# A greasy helix with charged edges: a nanobody meets a CheY-like receiver domain

Some protein surfaces are easy to describe and awkward to bind. The site here is mostly helical, with oily isoleucines and leucines running alongside lysine, arginine and glutamate. A binder has to bury the oily part without stranding the charges, and it has to place its own charges where the target's will welcome them.

The target is a CheY-like receiver domain from the bacterium Parafilimonas, a member of a family best known for relaying signals in bacteria. The binder is a nanobody, a single antibody domain that reaches its target mainly through three loops, CDR1, CDR2 and CDR3. Everything below, structures and outcomes alike, comes from a structure prediction model; nothing has been measured in an assay.

Target sequence: MPAFDKVLFIDDDIITVKICERLIKLTDFAAEFVSCEDGSKAQTFLMKNTDNLPDLIFVDLNMSVMNGWEFIEWFNVWSETITKDIPVYIFSSSLYKEDYDRASSYKTAGFIIKPITVEHLSKITAKYAST

Starting nanobody: QVQLVESGGGSVQAGGSLRLSCAASGRTFSIDLVAWFRQAPGKERENVAVIDFVDDRTYYAESVKGRFTISRDNAKNTVYLQMNSLKPEDTAVYYCAAIIFEDILGLGYQPGFYWGQGTQVTVSS

The predicted pose of the binder on its target:
């Protein structure tokens, strides 16, 4: 039985999305995997699906149309208008301290360095399985 | 171990076609995904196509969609990239990569990347 019903990945890199999808399936982490190639498409998806929102969001920082920072800024405000608490993880290749520091100024659940691993997923499951 | 050998690169005029091959050997039954990447001089490596070995679904970057086709021949353990309507901006070193999910060092399943050596594609105007 999957730990979550639906997860949303926001990343314009096809292989990254496919790797994440495969790992999600292999670990039975979520029943449904949804991906959006930029923040704008993710914003549209969320606003059109307020009766079936994801349990978790993973967002890449570097995207061309609406980058991860812009998405997080919008989501932090928009999420105050909905009742579901949706953790948002930053999902990035960045090893720069500046990105970690900037992330602390936003409401996020954490910062994951690519590639996603079973250990990352297990820690998330453990954090939310008791709540 | 998986070993990958690319072939089929070369020079072609704009509008032409090339077919790249990625021959796999070793633990080929363990492969989950195969992807083609390219890297132009001074640019970051980018993924252009993916084939999922479980269901044979294929995925393409927007810049190549409709022009490139990824496929495989299981009997030959080979993945192909058919490149049609080539443009000068397709000039790059093309790499194939196999992705295998395995339990590395007891840390749980993780994606392992296995890369070919690369093959040069040059498209002249």
């Amino acid at each position: 039985m999957p730990a979550f019903d639906k997860v949303l990945f926001i990343d314009d890199d096809i292989i990254t999305v496919k790797i994440c999808e495969r790992l999600i399936k292999l670990t039975d982490f979520a029943a449904e995997f949804v991906s959006c190639e930029d923040g704008s498409k993710a914003q549209t998806f969320l606003m059109k699906n307020t009766d079936n929102l994801p349990d978790l969001i993973f967002v890449d920082l570097n995207m061309s149309v609406m980058n991860g920072w812009e998405f997080i800024e919008w989501f932090n405000v928009w999420s105050e208008t909905i009742t579901k608490d949706i953790p948002v993880y930053i999902f990035s290749s960045s090893l720069y301290k500046e990105d970690y520091d900037r992330a602390s100024s936003y409401k996020t659940a954490g910062f994951i360095i690519k590639p996603i691993t079973v250990e990352h997923l297990s820690k998330i499951t453990a954090k939310y399985a008791s709540t | 171990q998986v070993q990958l050998v690319e072939s089929g690169g070369g020079s072609v005029q704009a509008g032409g076609s090339l077919r790249l091959s990625c021959a796999a050997s070793g633990r080929t039954f363990s492969i989950d995904l195969v992807a083609w990447f390219r890297q132009a001089p001074g640019k970051e490596r980018e993924n252009v196509a993916v084939i999922d070995f479980v269901d044979d679904r294929t995925y393409y970057a927007e810049s190549v969609k409709g022009r490139f086709t990824i496929s495989r021949d299981n009997a030959k353990n080979t993945v192909y990239l058919q490149m049609n309507s080539l443009k000068p901006e397709d000039t790059a070193v093309y790499y194939c990569a196999a992705i295998i999910f395995e339990d590395i060092l007891g840390l749980g399943y993780q994606p392992g990347f296995y890369w070919g050596q690369g093959t040069q594609v040059t498209v002249s105007s």

Residues are numbered straight along each chain, not by an antibody scheme.

In the starting model, the nanobody's F101, P111 and F113 (CDR3) cover I19 on the target, with F101 also reaching R22, L23 and L26. A35 and the framework residues F37 and N47 sit against I15, V50 covers I14 and I15, and L33 lies on K18. Around them, the binder's D32 and D52 form salt bridges with R22, and Y59 hydrogen-bonds to K18. Each mutant is compared with the reference, the best design so far, which at first is this starting nanobody.

## Y59→W/I99→H

This mutant changes Y59 in CDR2 and I99 in CDR3, and its predicted binding is level with the reference, which stays. Y59 gives up its hydrogen bond and packing on K18, and W59 rests on I14 instead. H99 now packs on I19, where I99 made only slight contact. One oily contact may be making up for the lost polar one, though the pair can't be separated.

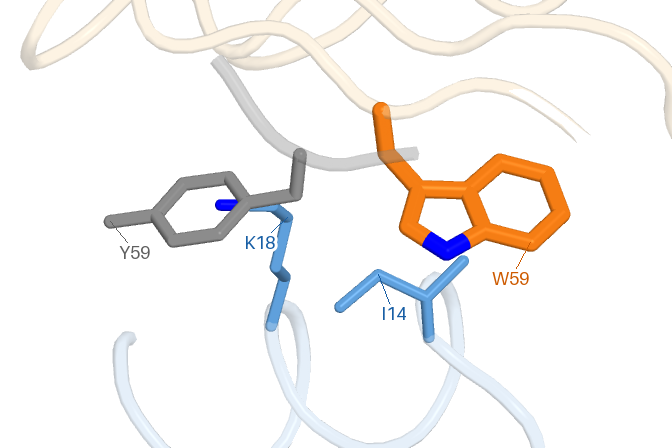
Close-up of Y59→W near target residues I14 and K18, with the old side chain in gray, the new one in orange and the target in blue. Here and below, any dashes link polar atoms that lie close in one sampled model; the text follows the consensus of the predictions, so the two can differ.

## Y59→A

Cutting Y59 back to alanine, on its own, leaves predicted binding essentially unchanged, and the reference stays. The small A59 touches I14 but loses the tyrosine's contacts with K18. Nearby, the binder's N47 now packs on I14 and D52 on K18. The tyrosine's hydrogen bond therefore looks dispensable in the model, perhaps because these neighbors fill in.

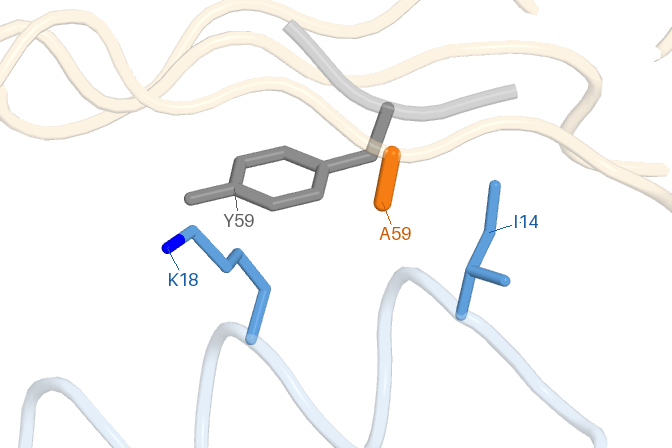
Close-up of Y59→A beside target residues I14 and K18.

## Y59→I/F101→L/G108→K

With one change in CDR2 and two in CDR3, this mutant underperforms the reference in silico and is dropped. I59 swaps K18 for I14. L101 still covers I19 and R22 but no longer reaches L23 and L26, and K108 makes only a passing contact with E119. Leucine is smaller than phenylalanine and has no ring, so lost oily coverage is a plausible cause, but three changes arrive together and none can be blamed alone.

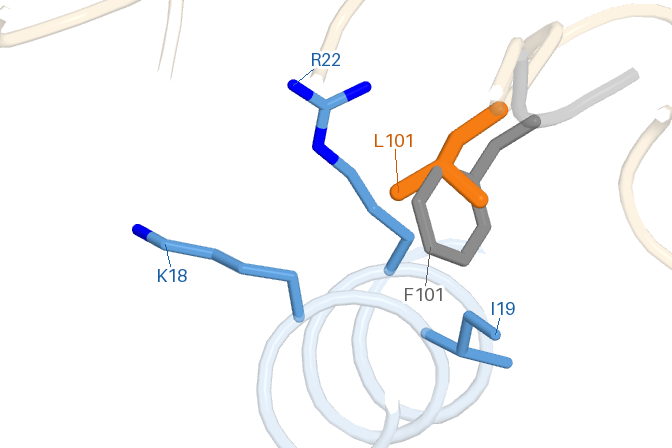
Close-up of F101→L with the old binder laid onto the new pose, near target residues K18, I19 and R22.

## D52→K

Replacing the acidic D52 in CDR2 with lysine makes predicted binding far weaker, so the reference stays. D52 forms a salt bridge with the target's R22. With K52 the model no longer settles on a reliable placement, so there are no new contacts to read. The likely problem is charge: a positive side chain now faces a positive part of the target.

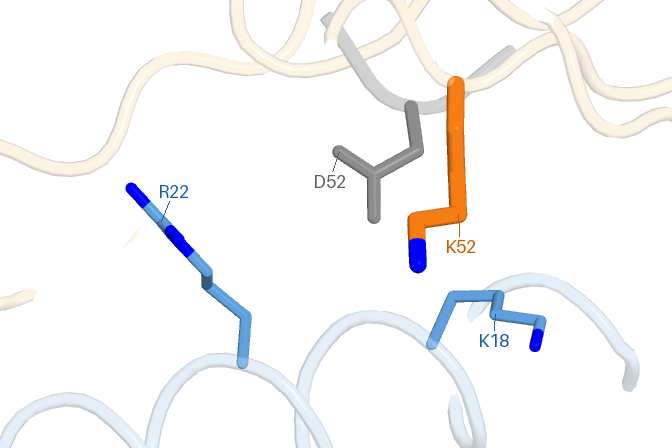
Close-up of D52→K near target residues K18 and R22.

## D52→N

Asparagine is a gentler swap at the same position, close to aspartate in size but uncharged. This mutant also falls far below the reference in silico, and again the model gives no dependable placement. Since N52 brings no repulsive charge, the loss of the negative charge itself seems to be enough to hurt.

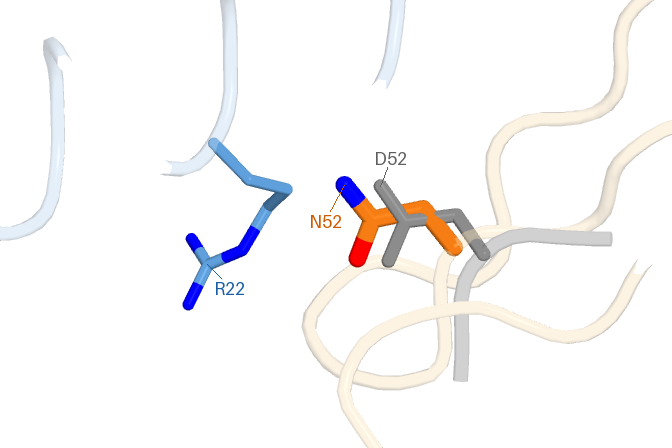
Close-up of D52→N near target residue R22.

## D32→S/P111→M

Here D32 in CDR1 and P111 in CDR3 change together, and the mutant ranks about even with the reference, which is kept. S32 trades the salt bridge with R22 for a hydrogen bond to it. M111 stays on I19 and extends to P115. A polar contact with R22 appears to serve about as well as a charged one here, although the methionine could be masking a small loss.

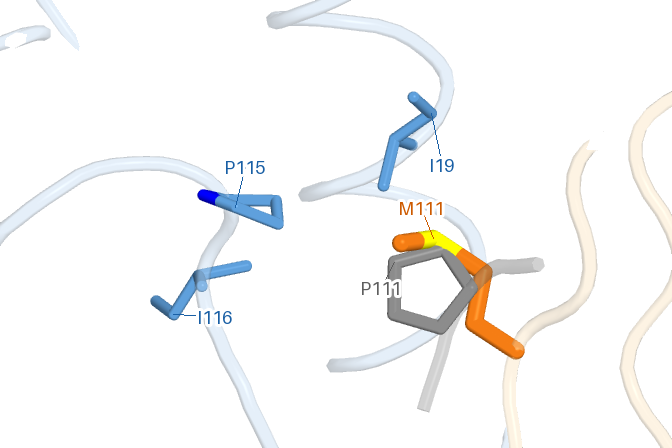
Close-up of P111→M near target residues I19, P115 and I116.

## Y59→R

Arginine at position 59 gives weaker predicted binding, and the reference stays. R59 packs on I14 and K18 and hydrogen-bonds to the target's S35, so it makes more contacts than alanine did, yet does worse. Its positive charge sits close to that of K18, which may cost more than the added contacts return. The binder's D52 also ends up near the target's E21, an unfavorable pairing of like charges.

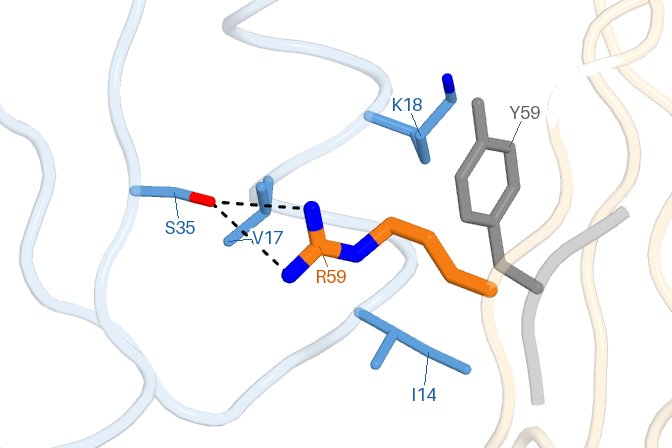
Close-up of Y59→R near target residues I14, V17, K18 and S35.

## Y59→Q

Glutamine is polar but neutral, and this mutant matches the reference in silico without displacing it. Q59 only grazes I14 and K18, while N47 picks up I14 and D52 packs on K18, as they did with alanine. Position 59 seems to tolerate neutral side chains of quite different sizes.

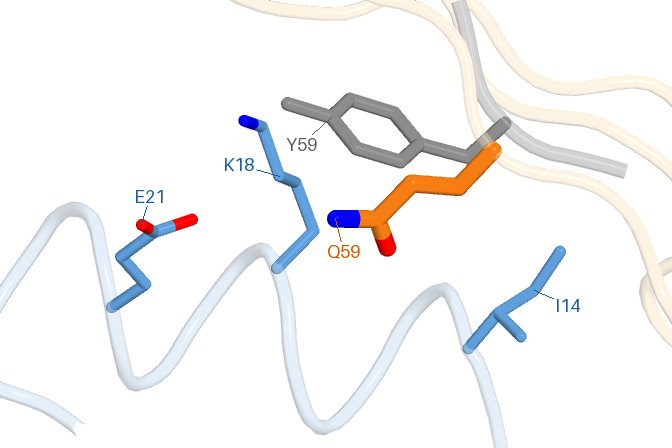
Close-up of Y59→Q near target residues I14, K18 and E21.

## D32→Q/V50→M/V54→E

One CDR1 change and two in CDR2 leave predicted binding about where it was, and the reference carries on. Q32 keeps a hydrogen bond to R22 in place of the salt bridge. M50 holds I15 but moves from I14 to K18. E54 forms new salt bridges with the target's R22 and K25, where V54 had only brushed R22. These well-matched charges bring no visible net gain, though one change may be offsetting another.

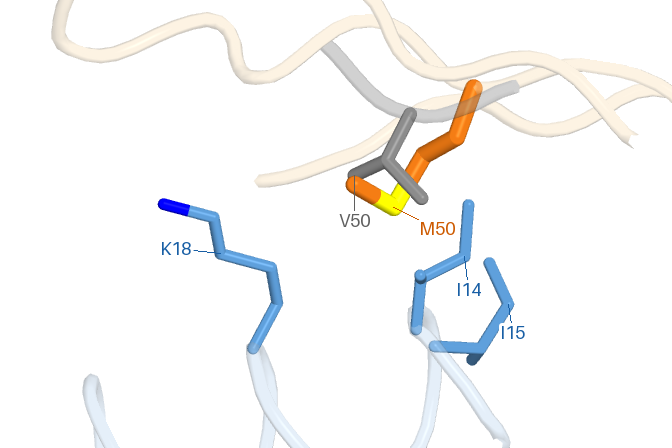
Close-up of V50→M near target residues I14, I15 and K18.

## D32→P

Proline removes both the charge and the polar side chain at position 32, this time alone. The outcome is another near tie, so the reference remains. P32 has little more than a glancing contact with R22. That suggests the salt bridge from D32 contributes little to the predicted binding, perhaps because D52 also offers R22 a negative partner.

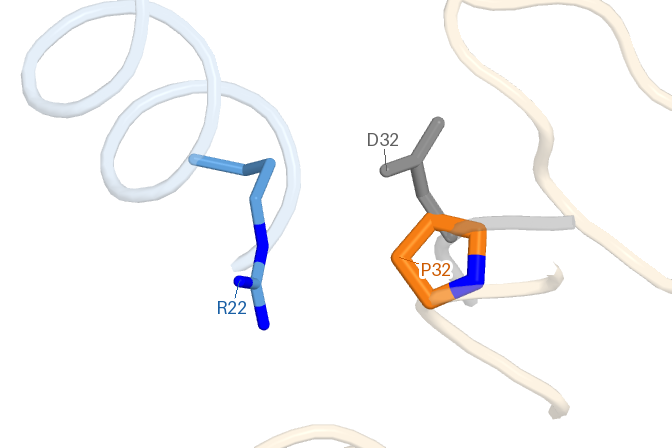
Close-up of D32→P near target residue R22.

## L33→E/G108→F

This mutant puts an acid in CDR1 and a large aromatic in CDR3, and its predicted binding is far weaker than the reference's. L33 normally lies along K18, and G108 sits at the edge of the site, lightly touching V118. The model offers no trustworthy placement for the mutant. E33 could in principle pair with K18, but it also puts a charge among oily neighbors, while F108 adds bulk where there was none. Either could be responsible.

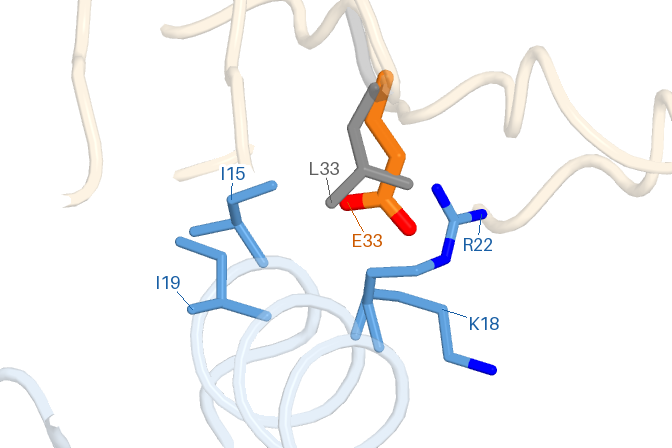
Close-up of L33→E, with the variant laid onto the earlier design's pose, near target residues I15, K18, I19 and R22.

## L33→T/I99→V/P111→A

Three side chains shrink at once, one in CDR1 and two in CDR3, and the mutant falls far short of the reference in silico. In the reference, L33 covers K18, P111 covers I19, and I99 lightly touches I15 and I19. No reliable placement survives the changes. Losing oily surface in several places is a reasonable suspect, but the trial can't say which loss matters most.

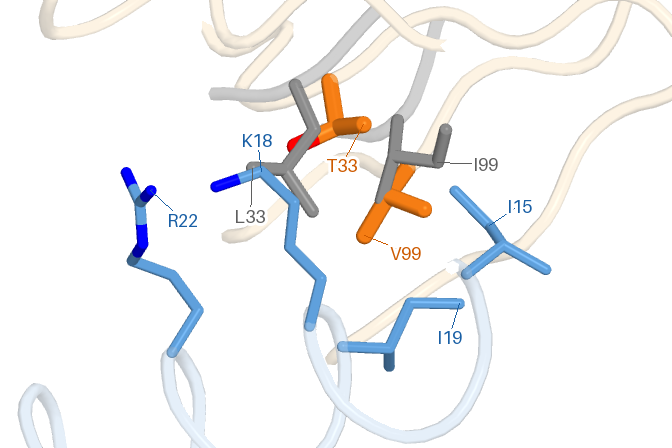
Close-up of L33→T and I99→V near target residues I15, K18, I19 and R22.

## F113→S

Serine replaces an aromatic residue near the end of CDR3, and predicted binding holds steady; the reference stays. F113 packs on I19, whereas S113 has no lasting contact with the target. The salt bridge between D52 and R22 disappears from the model too. Other residues, F101 and P111 among them, also cover I19 in the reference, which may explain why this loss is tolerated.

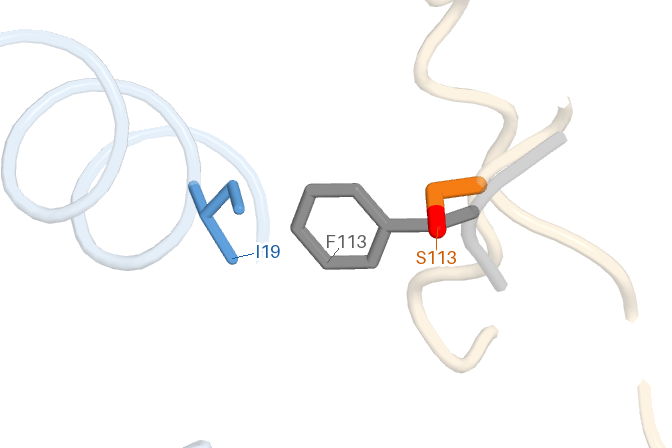
Close-up of F113→S near target residue I19.

## S30→D/G112→I

With S30 in CDR1 and G112 in CDR3 changed, this mutant outperforms the reference in silico and replaces it, so D30 and I112 carry forward. The contacts don't explain the result: neither position touches the target steadily before or after. An effect on the loops themselves is possible, but nothing here shows it, and the two changes remain unseparated.

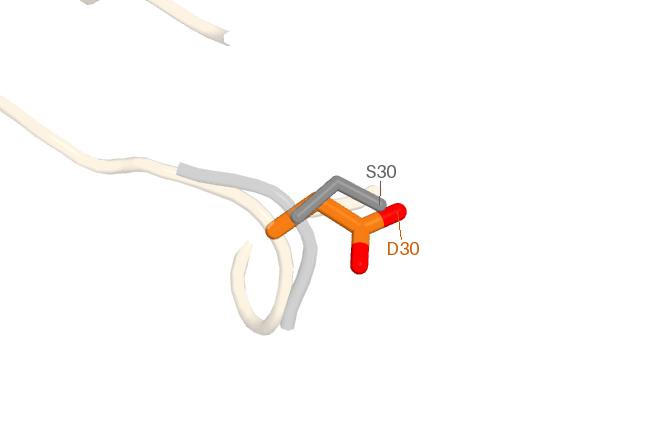
Close-up of S30→D, where no target residue is close enough to be drawn.

## Y109→W

One aromatic replaces another in CDR3, and predicted binding is stronger again. W109 joins the reference. Both side chains pack on the target's L26, so the contact is kept rather than created. Tryptophan's larger aromatic surface may simply cover this oily patch better.

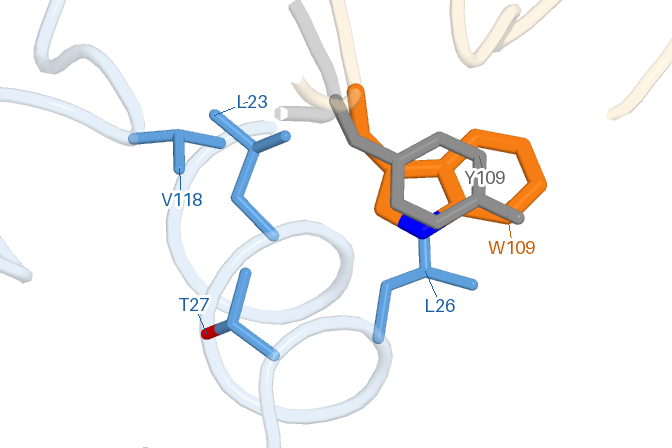
Close-up of Y109→W near target residues L23, L26, T27 and V118.

## D55→K/E102→L/L107→V

This mutant changes one CDR2 residue and two in CDR3. It outperforms the reference in silico, and all three changes are kept. D55 had no steady partner, while K55 forms a salt bridge with the target's E21. L102 still makes no lasting contact, and V107 only skims V118. A salt bridge from D52 to K18, present in the previous reference, is gone. The new pairing of opposite charges is the clearest candidate for the gain, but the other two changes may contribute.

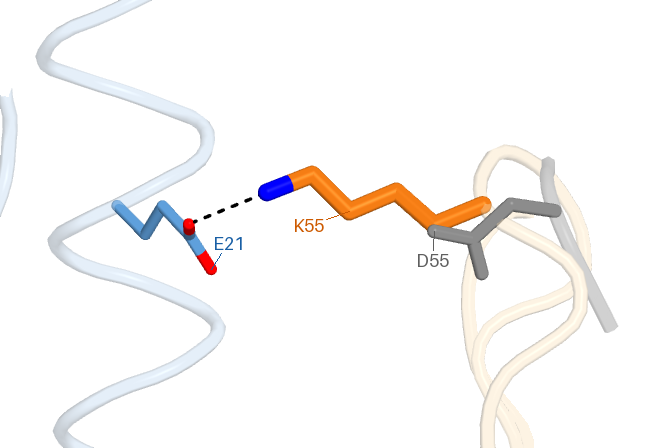
Close-up of D55→K near target residue E21.

## L33→F/I99→L/W109→L

All three new side chains are oily, yet this mutant's predicted binding is far weaker, and the reference stays. F33 spreads over I15, K18 and I19, L99 packs on I19, and L109 touches L23 and L26. Meanwhile V50 loses I14 and I15, and N47 loses its hydrogen bond to the backbone of I15. The added bulk at position 33 may push the binder off its earlier footing, and the loss of W109 may also count.

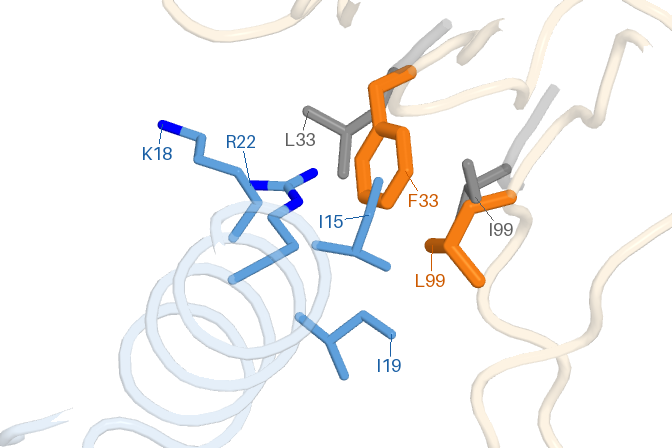
Close-up of L33→F and I99→L near target residues I15, K18, I19 and R22.

## G108→L/F113→S

Both changes fall in CDR3, and the mutant lands far below the reference in silico. L108 replaces a glycine that only grazed V118, and S113 gives up the packing on I19. The model finds no placement it can stand behind. F113→S alone was tolerated in the starting nanobody, so suspicion leans toward L108 or the combination, though the background has also changed since then.

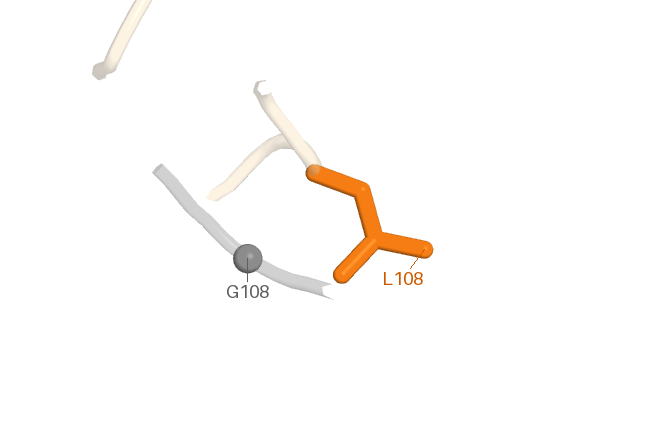
Close-up of G108→L, with the variant laid onto the earlier design's pose and no target residue close enough to be drawn.

## The final design

The best design is the mutant that brought in D55→K/E102→L/L107→V, on top of S30→D/G112→I and Y109→W. Its predicted binding is far stronger than that of the starting nanobody, and the model is confident in its interface.

Final nanobody: QVQLVESGGGSVQAGGSLRLSCAASGRTFDIDLVAWFRQAPGKERENVAVIDFVKDRTYYAESVKGRFTISRDNAKNTVYLQMNSLKPEDTAVYYCAAIIFLDILGVGWQPIFYWGQGTQVTVSS

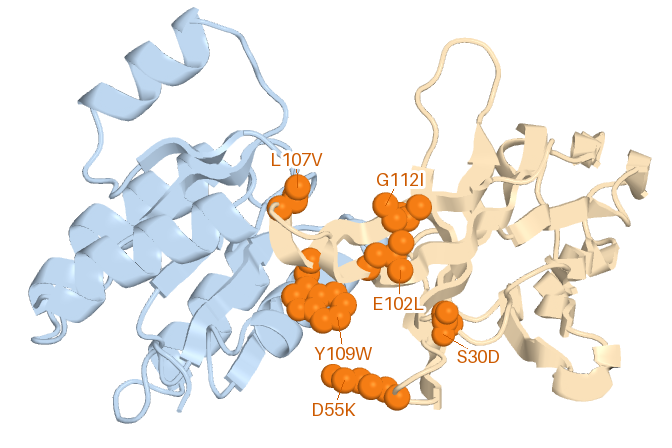
The whole final complex, with the target in pale blue, the binder in pale orange and the side chains that differ from the start as orange spheres.

## What this target wants from a binder

The predictions favor an oily core with carefully placed charges. Position 101 holds an aromatic over I19, R22, L23 and L26; its one replacement, leucine, appeared in a weaker mutant, but with other changes. At 109, tryptophan over L26 is favored over tyrosine, and that result stands on a single change. V50 and N47 anchor the binder at I14 and I15, and the mutant that lost those contacts did badly.

Position 52 is best left as aspartate, since both lysine and asparagine cost a great deal. Its exact salt bridge seems less critical, because the modelled partner shifts or vanishes in designs that hold up. A lysine at 55, facing E21, looks promising but was never tested alone. D32 is more forgiving: proline alone made no clear difference.

Position 59 accepts neutral side chains, while arginine beside K18 is best avoided. Leucine at 33 deserves caution, as every mutant that replaced it fared much worse, always alongside other changes. The same doubt applies to G108, where each larger side chain came in a losing combination. Finally, S30→D/G112→I is a reminder that a predicted gain can come from residues that never touch the target, for reasons the contacts don't reveal.